A methionine sits amid the charged side chains of one helix of SufU, a sulfur transfer protein of Fe-S cluster assembly and the target of this 73-residue minibinder. All structures here are computed, and each outcome reflects a predicted assessment of the interface rather than a measured affinity.

Target sequence: MLQDLYRKVVMDHAKYRRNTGVLEGEDVRKIHYKNPTCGDVITLYVVIDDEQLQDISFEGEGCSISMASSSIMTELIKNKDITTVSSLRNEFEQLIRDGKQANEEIDLGDALSLEGVHKLRARHNCALMAWQALDKVLADVESYNWKK

Starting binder sequence: QELRIIFLAYREMDFEEFERYIKNNPGLLEYMRRKGLNDSEIDLFMFLPAMYPIETLEEFESFLLEFVRFFNQ

Here is the predicted structure of the unmutated complex.
């Protein structure tokens, strides 16, 4: 039952990709990121104001896991403060690498539907690509501090 | 029945073995392509039961039909 729901959540995000598009403006941060492991690509657009991730969008090409993960990430972190985004980043890495969260009180929302990617070792970096792009686009943001 | 054999292979093989098996027995892939699914969607069909196992052949058949319908909308 829960597994059937998770399959459907992944399917939904793979097809109906939230926050797909381009943000324009002088305050928009942009990064084009190519996943060195699988060759998938993403362009991420981020607006930060007052220590909050105010807006985010992406364009990308790659496998359905990469695209579903991008959709899930952007929906999860939009309108969150950067310290919360850092916590989510850390917990999602743990979920993908180890199949479980370190702190289950942190609510990963739809990102929990990607827990099963843990079993597909060759696909870990597909699920992490959008978050790795986020790491790059937020590299100069001091409050963005997750454990490496 | 080809789908039954594919389901049993899916249950018995690790995912890398399964990918090779499906590549060498392309009937399911051809069916999904005829239904208009692209390579990315077909790969997702293979990933989801590996991520979250399907217990019975009936459920596997149902999942295939739901998957094709969902992406073909």
């Amino acid at each position: 039952m829960l597994q059937d729901l998770y399959r459907k959540v992944v399917m939904d995000h793979a097809k109906y990709r939230r926050n797909t598009g381009v943000l324009e403006g002088e305050d928009v941060r942009k990064i084009h990121y190519k996943n060195p492991t699988c060759g998938d690509v993403i362009t991420l657009y981020v607006v930060i104001d007052d220590e909050q991730l105010q807006d985010i969008s992406f364009e990308g090409e790659g496998c359905s896991i990469s695209m579903a993960s991008s959709s899930i990430m952007t929906e999860l972190i939009k309108n969150k403060d950067i310290t919360t985004v850092s916590s989510l980043r850390n917990e999602f890495e743990q979920l993908i690498r180890d199949g479980k969260q370190a702190n289950e009180e942190i609510d990963l929302g739809d990102a929990l539907s990607l827990e099963g990617v843990h079993k597909l070792r060759a696909r870990h970096n597909c699920a992490l690509m959008a978050w790795q792009a986020l790491d790059k686009v937020l590299a100069d943001v001091e409050s963005y501090n997750w454990k490496k | 029945q080809e789908l039954r054999i594919i389901f049993l292979a899916y249950r018995e093989m690790d995912f890398e073995e399964f990918e090779r098996y499906i590549k060498n027995n392309p009937g399911l892939l051809e069916y999904m392509r005829r239904k208009g699914l692209n390579d990315s969607e077909i790969d997702l069909f293979m990933f989801l039961p590996a991520m979250y196992p399907i217990e019975t052949l009936e459920e596997f058949e149902s999942f295939l039909l739901e998957f094709v319908r969902f992406f073909n909308q």

Each step alters the running best, which at first is the starting binder.

## Step 1: Positions 70 and 71

Problem: The binder gets leucine in place of both Phe70 and Phe71. Both rings touch target Met11 and Lys15, and Phe70 also reaches Asp12 and Tyr16. Is predicted binding stronger or weaker?

Solution: Weaker, so the running best stands. Leu70 touches target Lys8 and Met11, and Leu71 only Lys15. Reduced coverage may matter, but neither change can be blamed alone.

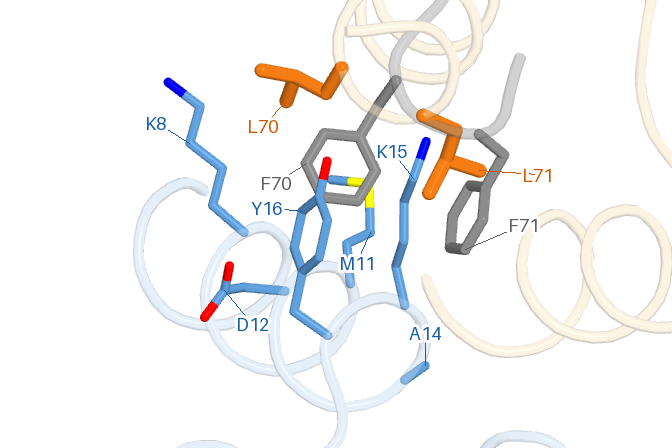
Leucine in place of Phe70 and Phe71, with old side chains gray, new ones orange and target residues, including Met11 and Lys15, blue. The close-ups each come from a single predicted structure, whose polar contacts are dashed; some don't hold up in repeat predictions, and the text doesn't count them.

## Step 2: Position 48

Problem: Binder Leu48 rests against target Arg7, Val10 and Met11. Say whether tyrosine in place of Leu48 hurts or helps predicted binding.

Solution: It hurts greatly and is dropped. Tyrosine keeps those neighbours and adds hydrogen bonds to the target backbone, but binder Tyr52 loses its bond to target Glu115. The larger, more polar side chain probably fits poorly.

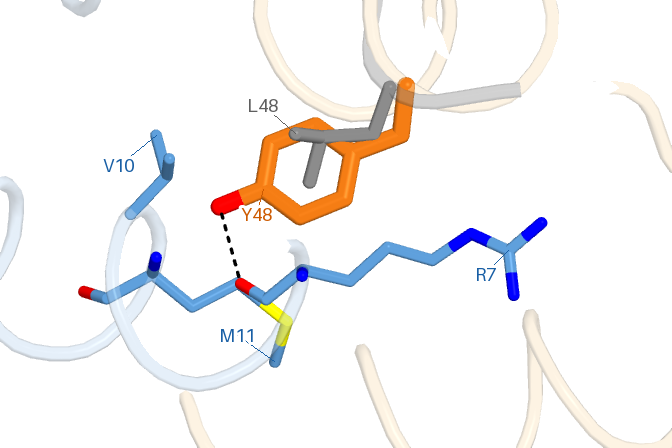
Tyrosine in place of Leu48, beside target Arg7, Val10 and Met11.

## Step 3: Position 70

Problem: Binder Phe70 covers target Met11, Asp12, Lys15 and Tyr16. Does glutamate in place of Phe70 hurt predicted binding?

Solution: No, it is essentially unchanged, and phenylalanine stays. Glutamate keeps the Met11 contact and a backbone hydrogen bond to Lys15, though it lies near the like-charged Asp12. This ring appears dispensable on its own.

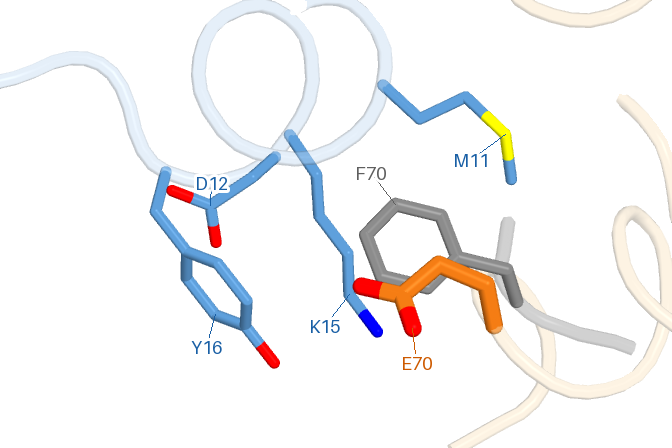
Glutamate in place of Phe70, near target Met11, Asp12, Lys15 and Tyr16.

## Step 4: Position 52

Problem: Binder loop residue Tyr52 touches target Gln3, Tyr6, Arg7 and Gly116, and hydrogen-bonds to the backbone of Ser113, Glu115 and Gly116. With leucine in place of Tyr52, does predicted binding go down?

Solution: No, it stays level, and the running best stands. Leucine keeps only the Gln3, Tyr6 and Arg7 contacts, including a bond from its own backbone to Arg7. Tyrosine's extra bonds apparently add little.

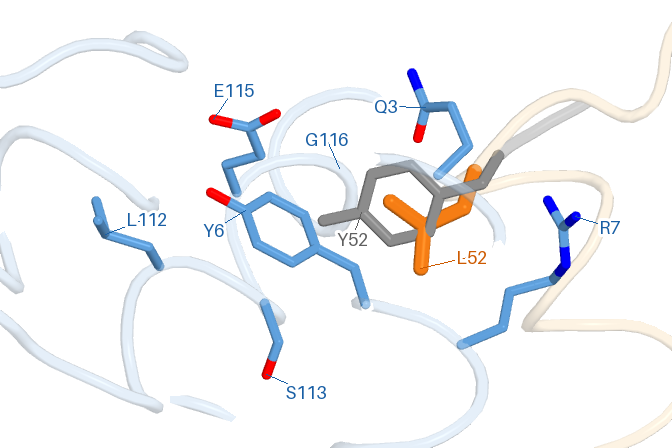
Leucine in place of Tyr52, near target Tyr6, Arg7 and Gly116.

## Step 5: Positions 52 and 71

Problem: The binder gets aspartate in place of Tyr52, which spans target Arg7 and Gly116, and valine in place of Phe71, which touches target Met11 and Lys15. Is modelled binding stronger or weaker?

Solution: Neither; it is about equal, and the pair is set aside. Asp52 touches target Gln3 and Arg7, and the new residues bond through their backbones to Arg7 and Lys15, respectively. Neither ring seems essential.

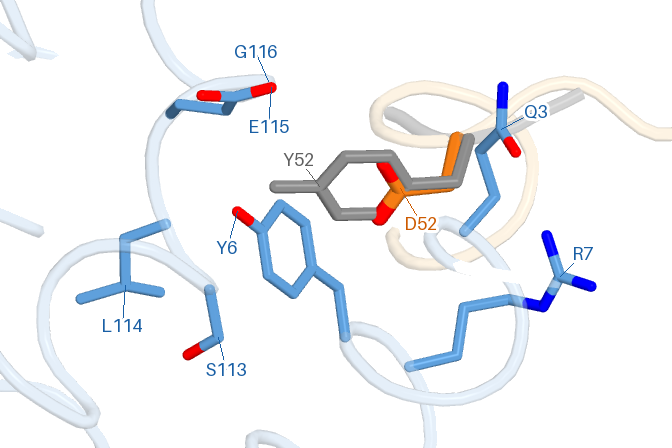
Aspartate in place of Tyr52, near target Gln3, Tyr6 and Arg7.

## Step 6: Position 44

Problem: Binder Leu44 lies against target Met11 and Ser64. Say whether asparagine in place of Leu44 hurts or helps computed binding.

Solution: It hurts badly, so leucine stays. Asparagine loses Met11, and binder Ser40 loses its backbone hydrogen bond to target Ser64. A polar amide is probably a poor substitute for leucine's hydrophobic packing.

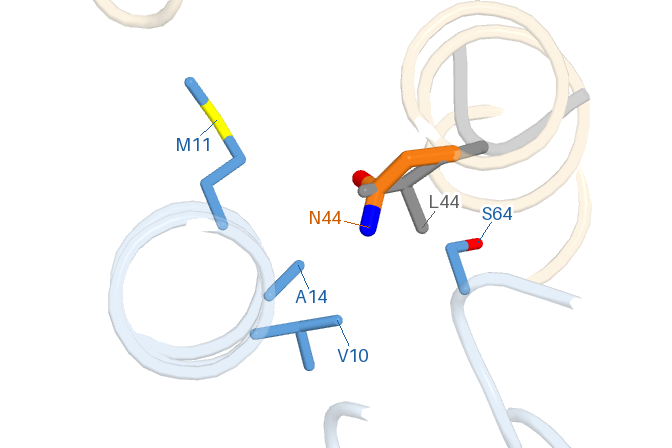
Asparagine in place of Leu44, near target Met11 and Ser64.

## Step 7: Position 15

Problem: Binder Phe15 touches target Leu120. Does glycine in place of Phe15 hurt predicted binding?

Solution: No, it helps, and this becomes the running best. Glycine makes no lasting target contact, while binder Gln73 gains a backbone hydrogen bond to target Lys15. These contacts do not readily explain the gain.

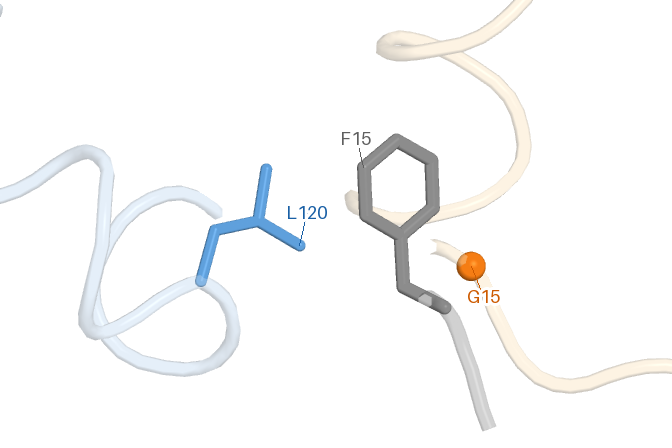
Glycine in place of Phe15, near target Leu120.

## Step 8: Position 53

Problem: The backbone of binder Pro53 hydrogen-bonds to target Arg7. With glutamate in place of Pro53, does predicted binding fall?

Solution: Yes, steeply, so proline stays. Glutamate only grazes target Gln3 and Lys119. Binder Met51 loses its hydrogen bond to target Lys119, and binder Tyr52 its bonds to target Arg7 and Glu115. Proline's rigidity probably holds this loop in shape.

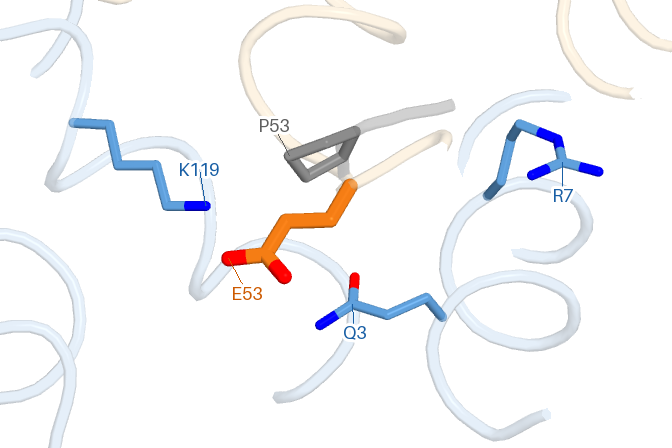
Glutamate in place of Pro53, near target Gln3, Arg7 and Lys119.

## Step 9: Position 67

Problem: Binder Phe67 leans on target Met11. With valine in place of Phe67, is predicted binding stronger or weaker?

Solution: Much weaker, and the change is dropped. Valine still touches Met11, but binder Leu44 no longer does, and binder Ser40 loses a hydrogen bond to target Ser64. The large ring may support the surrounding packing, and valine also suits helices less well.

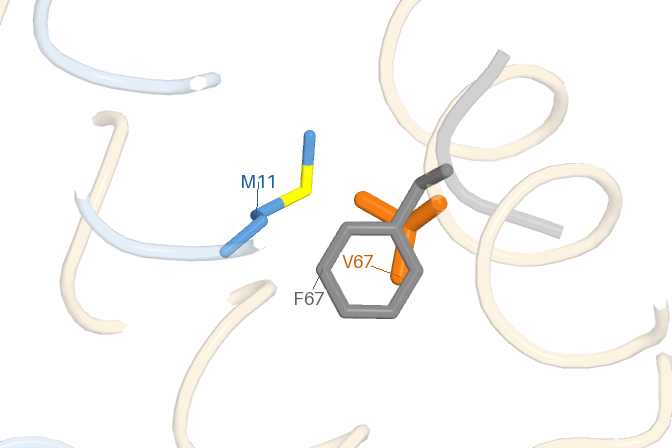
Valine in place of Phe67, beside target Met11.

## Step 10: Position 64

Problem: Binder Leu64 has no consistent contact with the target. Say whether phenylalanine in place of Leu64 hurts or helps modelled binding.

Solution: It helps, and joins Gly15 in the running best. Phenylalanine makes no consistent target contact either, so the contacts offer no explanation. Better packing within the binder is one possibility.

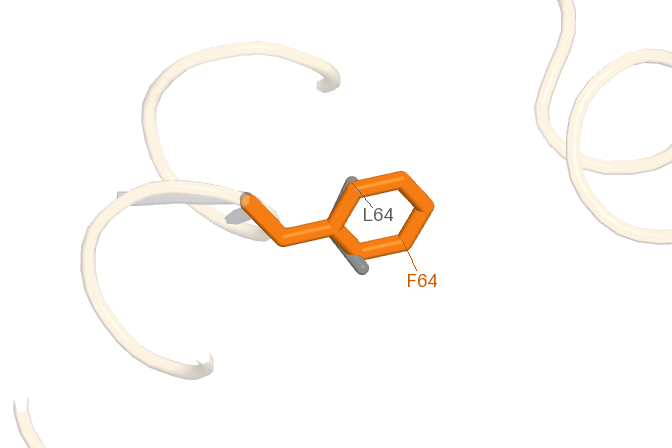
Phenylalanine in place of Leu64, with no target residue near enough to draw.

## Step 11: Position 51

Problem: Binder Met51 nestles against target Gly116, Val117 and Leu120, with its backbone bonded to Lys119. Does isoleucine in place of Met51 hurt predicted binding?

Solution: Yes, so methionine stays. Isoleucine keeps those contacts, but binder Pro53 loses its bond to target Arg7. Branching close to the backbone may disturb the adjoining loop.

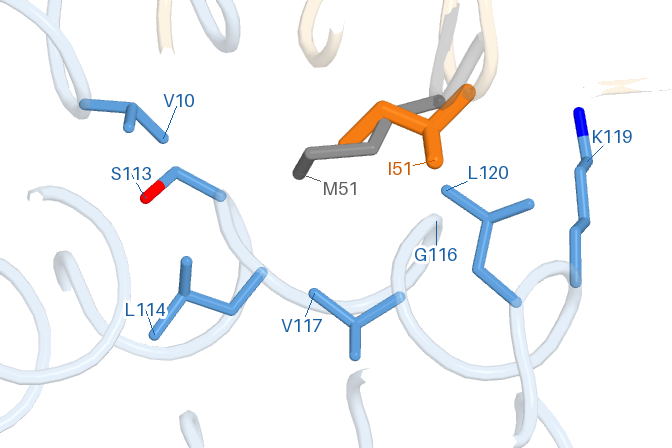
Isoleucine in place of Met51, near target Gly116, Val117, Lys119 and Leu120.

## Step 12: Positions 47 and 54

Problem: The binder gets glutamate in place of Phe47, which touches target Ile65 and Arg123, and aspartate in place of Ile54, which touches target Arg7. Does predicted binding go down?

Solution: Yes, and the pair is dropped. Glu47 forms a salt bridge with target Arg123, and Asp54 one with target Arg7. However, Asp54 also approaches target Asp4, and binder Pro53 loses its Arg7 bond. Repulsion and a disturbed loop may outweigh the bridges, though the two changes are not separated.

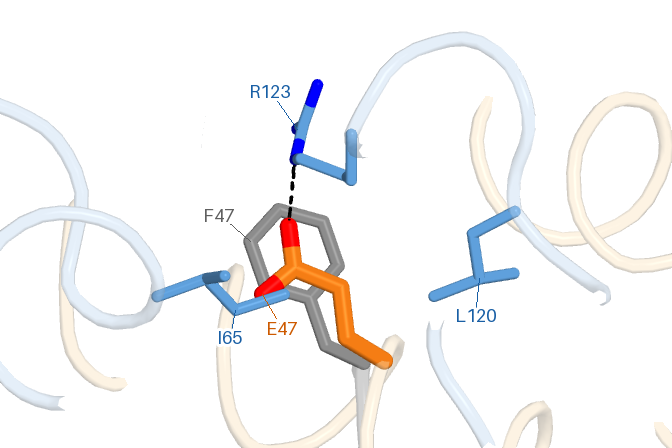
Glutamate in place of Phe47, near target Ile65, Leu120 and Arg123.

## Step 13: Positions 15 and 47

Problem: The binder gets phenylalanine in place of Gly15, which lacks lasting target contacts, and glutamate in place of Phe47, which touches target Ile65 and Arg123. Is computed binding stronger or weaker?

Solution: Stronger, and both enter the running best. Phe15 touches target Leu120 and Arg123, while Glu47 lies along target Ile65, Leu120 and Arg123 and forms a salt bridge with that arginine. Ring and charge may complement each other, but neither earns sole credit.

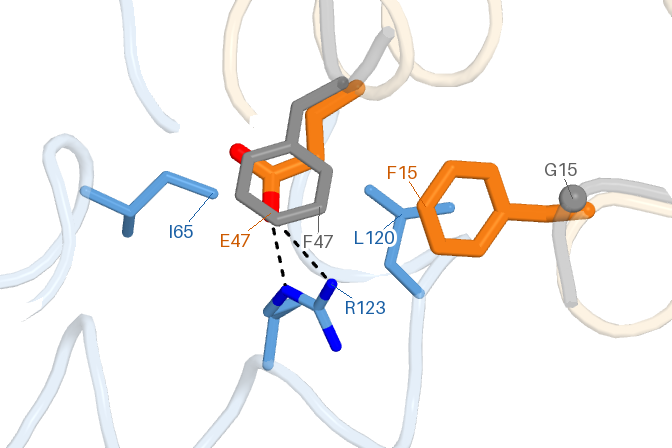
Phenylalanine in place of Gly15 and glutamate in place of Phe47, near target Ile65, Leu120 and Arg123.

## Step 14: Position 44

Problem: Binder Leu44 still touches target Met11 and Ser64. Say whether tyrosine in place of Leu44 hurts or helps predicted binding.

Solution: It hurts severely, so leucine stays. Tyrosine additionally reaches target Val10 and Ala14, but binder Ser40 loses its backbone bond to target Ser64, as it does with asparagine. Leucine's particular size and nonpolar character probably help seat this helix.

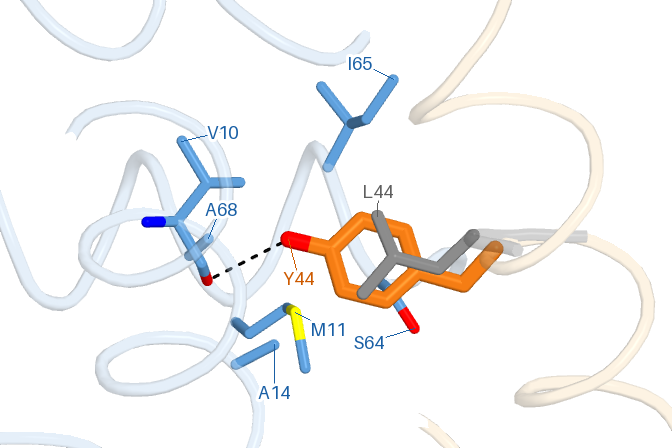
Tyrosine in place of Leu44, near target Val10, Met11, Ala14 and Ser64.

## Step 15: Position 70

Problem: Binder Phe70 meets target Met11, Asp12, Lys15 and Tyr16. Does histidine in place of Phe70 hurt modelled binding?

Solution: No, it is about the same, and the running best stands. Histidine keeps all but Asp12 and hydrogen-bonds to the Met11 backbone. As with glutamate, this position seems to tolerate polarity.

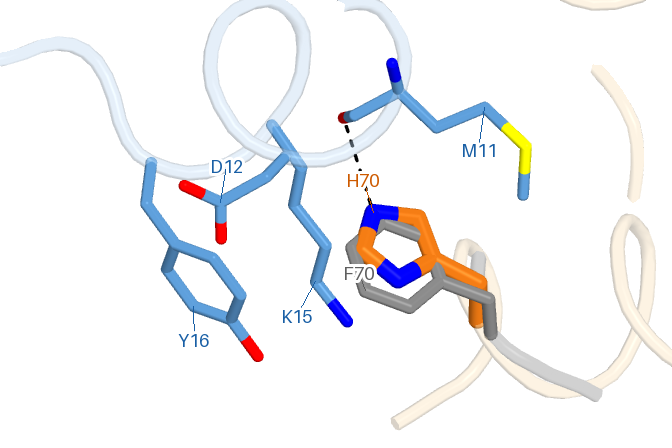
Histidine in place of Phe70, near target Met11, Asp12, Lys15 and Tyr16.

## Step 16: Position 19

Problem: Binder Glu19 forms a salt bridge with target Arg123. With aspartate in place of Glu19, does predicted binding drop?

Solution: No, it holds level, and glutamate stays. The shorter side chain loses the bridge, perhaps at little cost because binder Glu47 also pairs with that arginine.

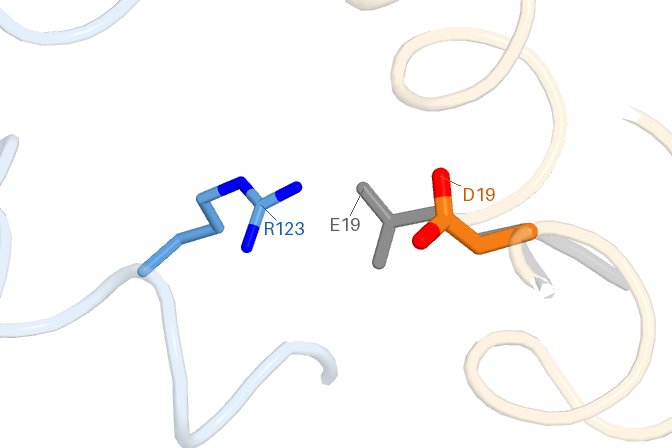
Aspartate in place of Glu19, near target Arg123.

## Step 17: Position 52

Problem: Binder Tyr52 contacts target Gln3, Tyr6, Arg7, Ser113, Glu115 and Gly116. With aspartate in place of Tyr52 as the only change, is predicted binding stronger or weaker?

Solution: Neither, and tyrosine stays. Aspartate keeps the first three neighbours and the backbone bond to Arg7. Every residue tried here makes that bond, suggesting that the backbone matters more than the side chain.

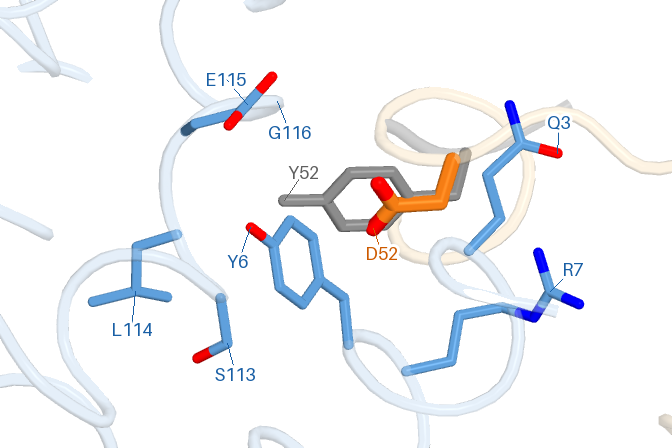
Aspartate in place of Tyr52, beside target Gln3, Tyr6 and Arg7.

## Step 18: Positions 48 and 54

Problem: The binder gets glycine in place of Leu48, which touches target Arg7, Val10 and Met11, and threonine in place of Ile54, which touches the same arginine. Say whether the pair hurts or helps predicted binding.

Solution: It hurts and is dropped. Both new residues merely brush Arg7. Lost hydrophobic packing is a likely cause, though each change's share is unknown.

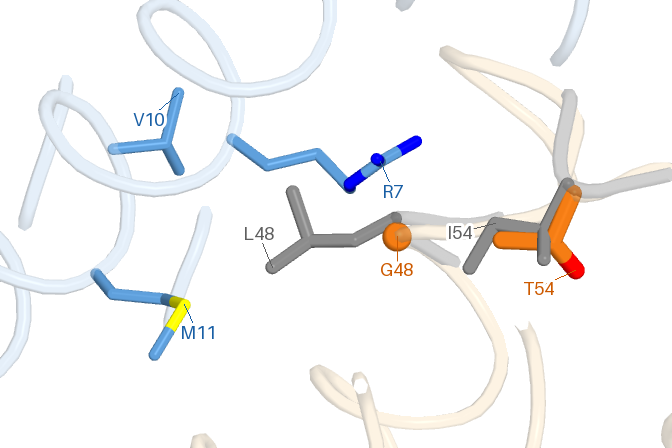
Glycine in place of Leu48 and threonine in place of Ile54, near target Arg7, Val10 and Met11.

## What the predictions favor

The overall best comes from step 13: QELRIIFLAYREMDFEEFERYIKNNPGLLEYMRRKGLNDSEIDLFMELPAMYPIETLEEFESFFLEFVRFFNQ

It ranks far above the start, and its interface is predicted with confidence. Because position 15 returns to phenylalanine, it differs only by glutamate in place of Phe47 and phenylalanine in place of Leu64.

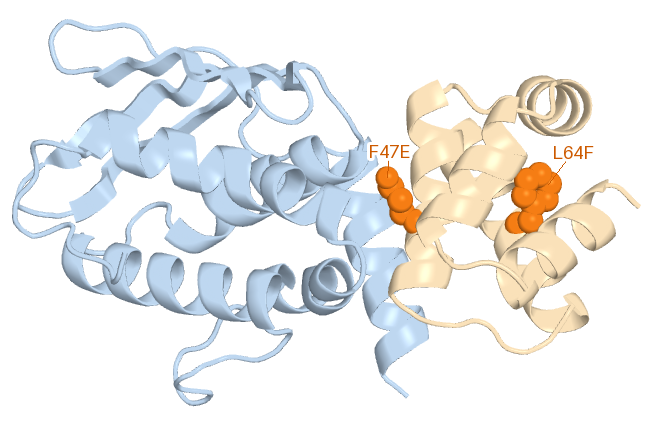
The final complex, with the target pale blue, the binder pale orange and the side chains that differ from the start as orange spheres.

Around target Met11, the predictions favor closely fitted hydrophobic side chains: leucine at binder positions 44 and 48, and phenylalanine at 67. They also favor binder Met51 against target Val117 and Leu120, with binder Pro53 apparently positioning the loop backbone toward target Arg7. Near target Arg123, they favor binder Glu47 together with Phe15, and away from direct contact, binder Phe64.

Binder positions 19, 52 and 70 tolerate the single changes tried, though leucine at both 70 and 71 is disfavored. The predictions argue against tyrosine at 44 or 48, asparagine at 44, valine at 67, isoleucine at 51 and glutamate at 53. Keeping binder Ile54 is the cautious choice, since both pairs that replace it rank lower.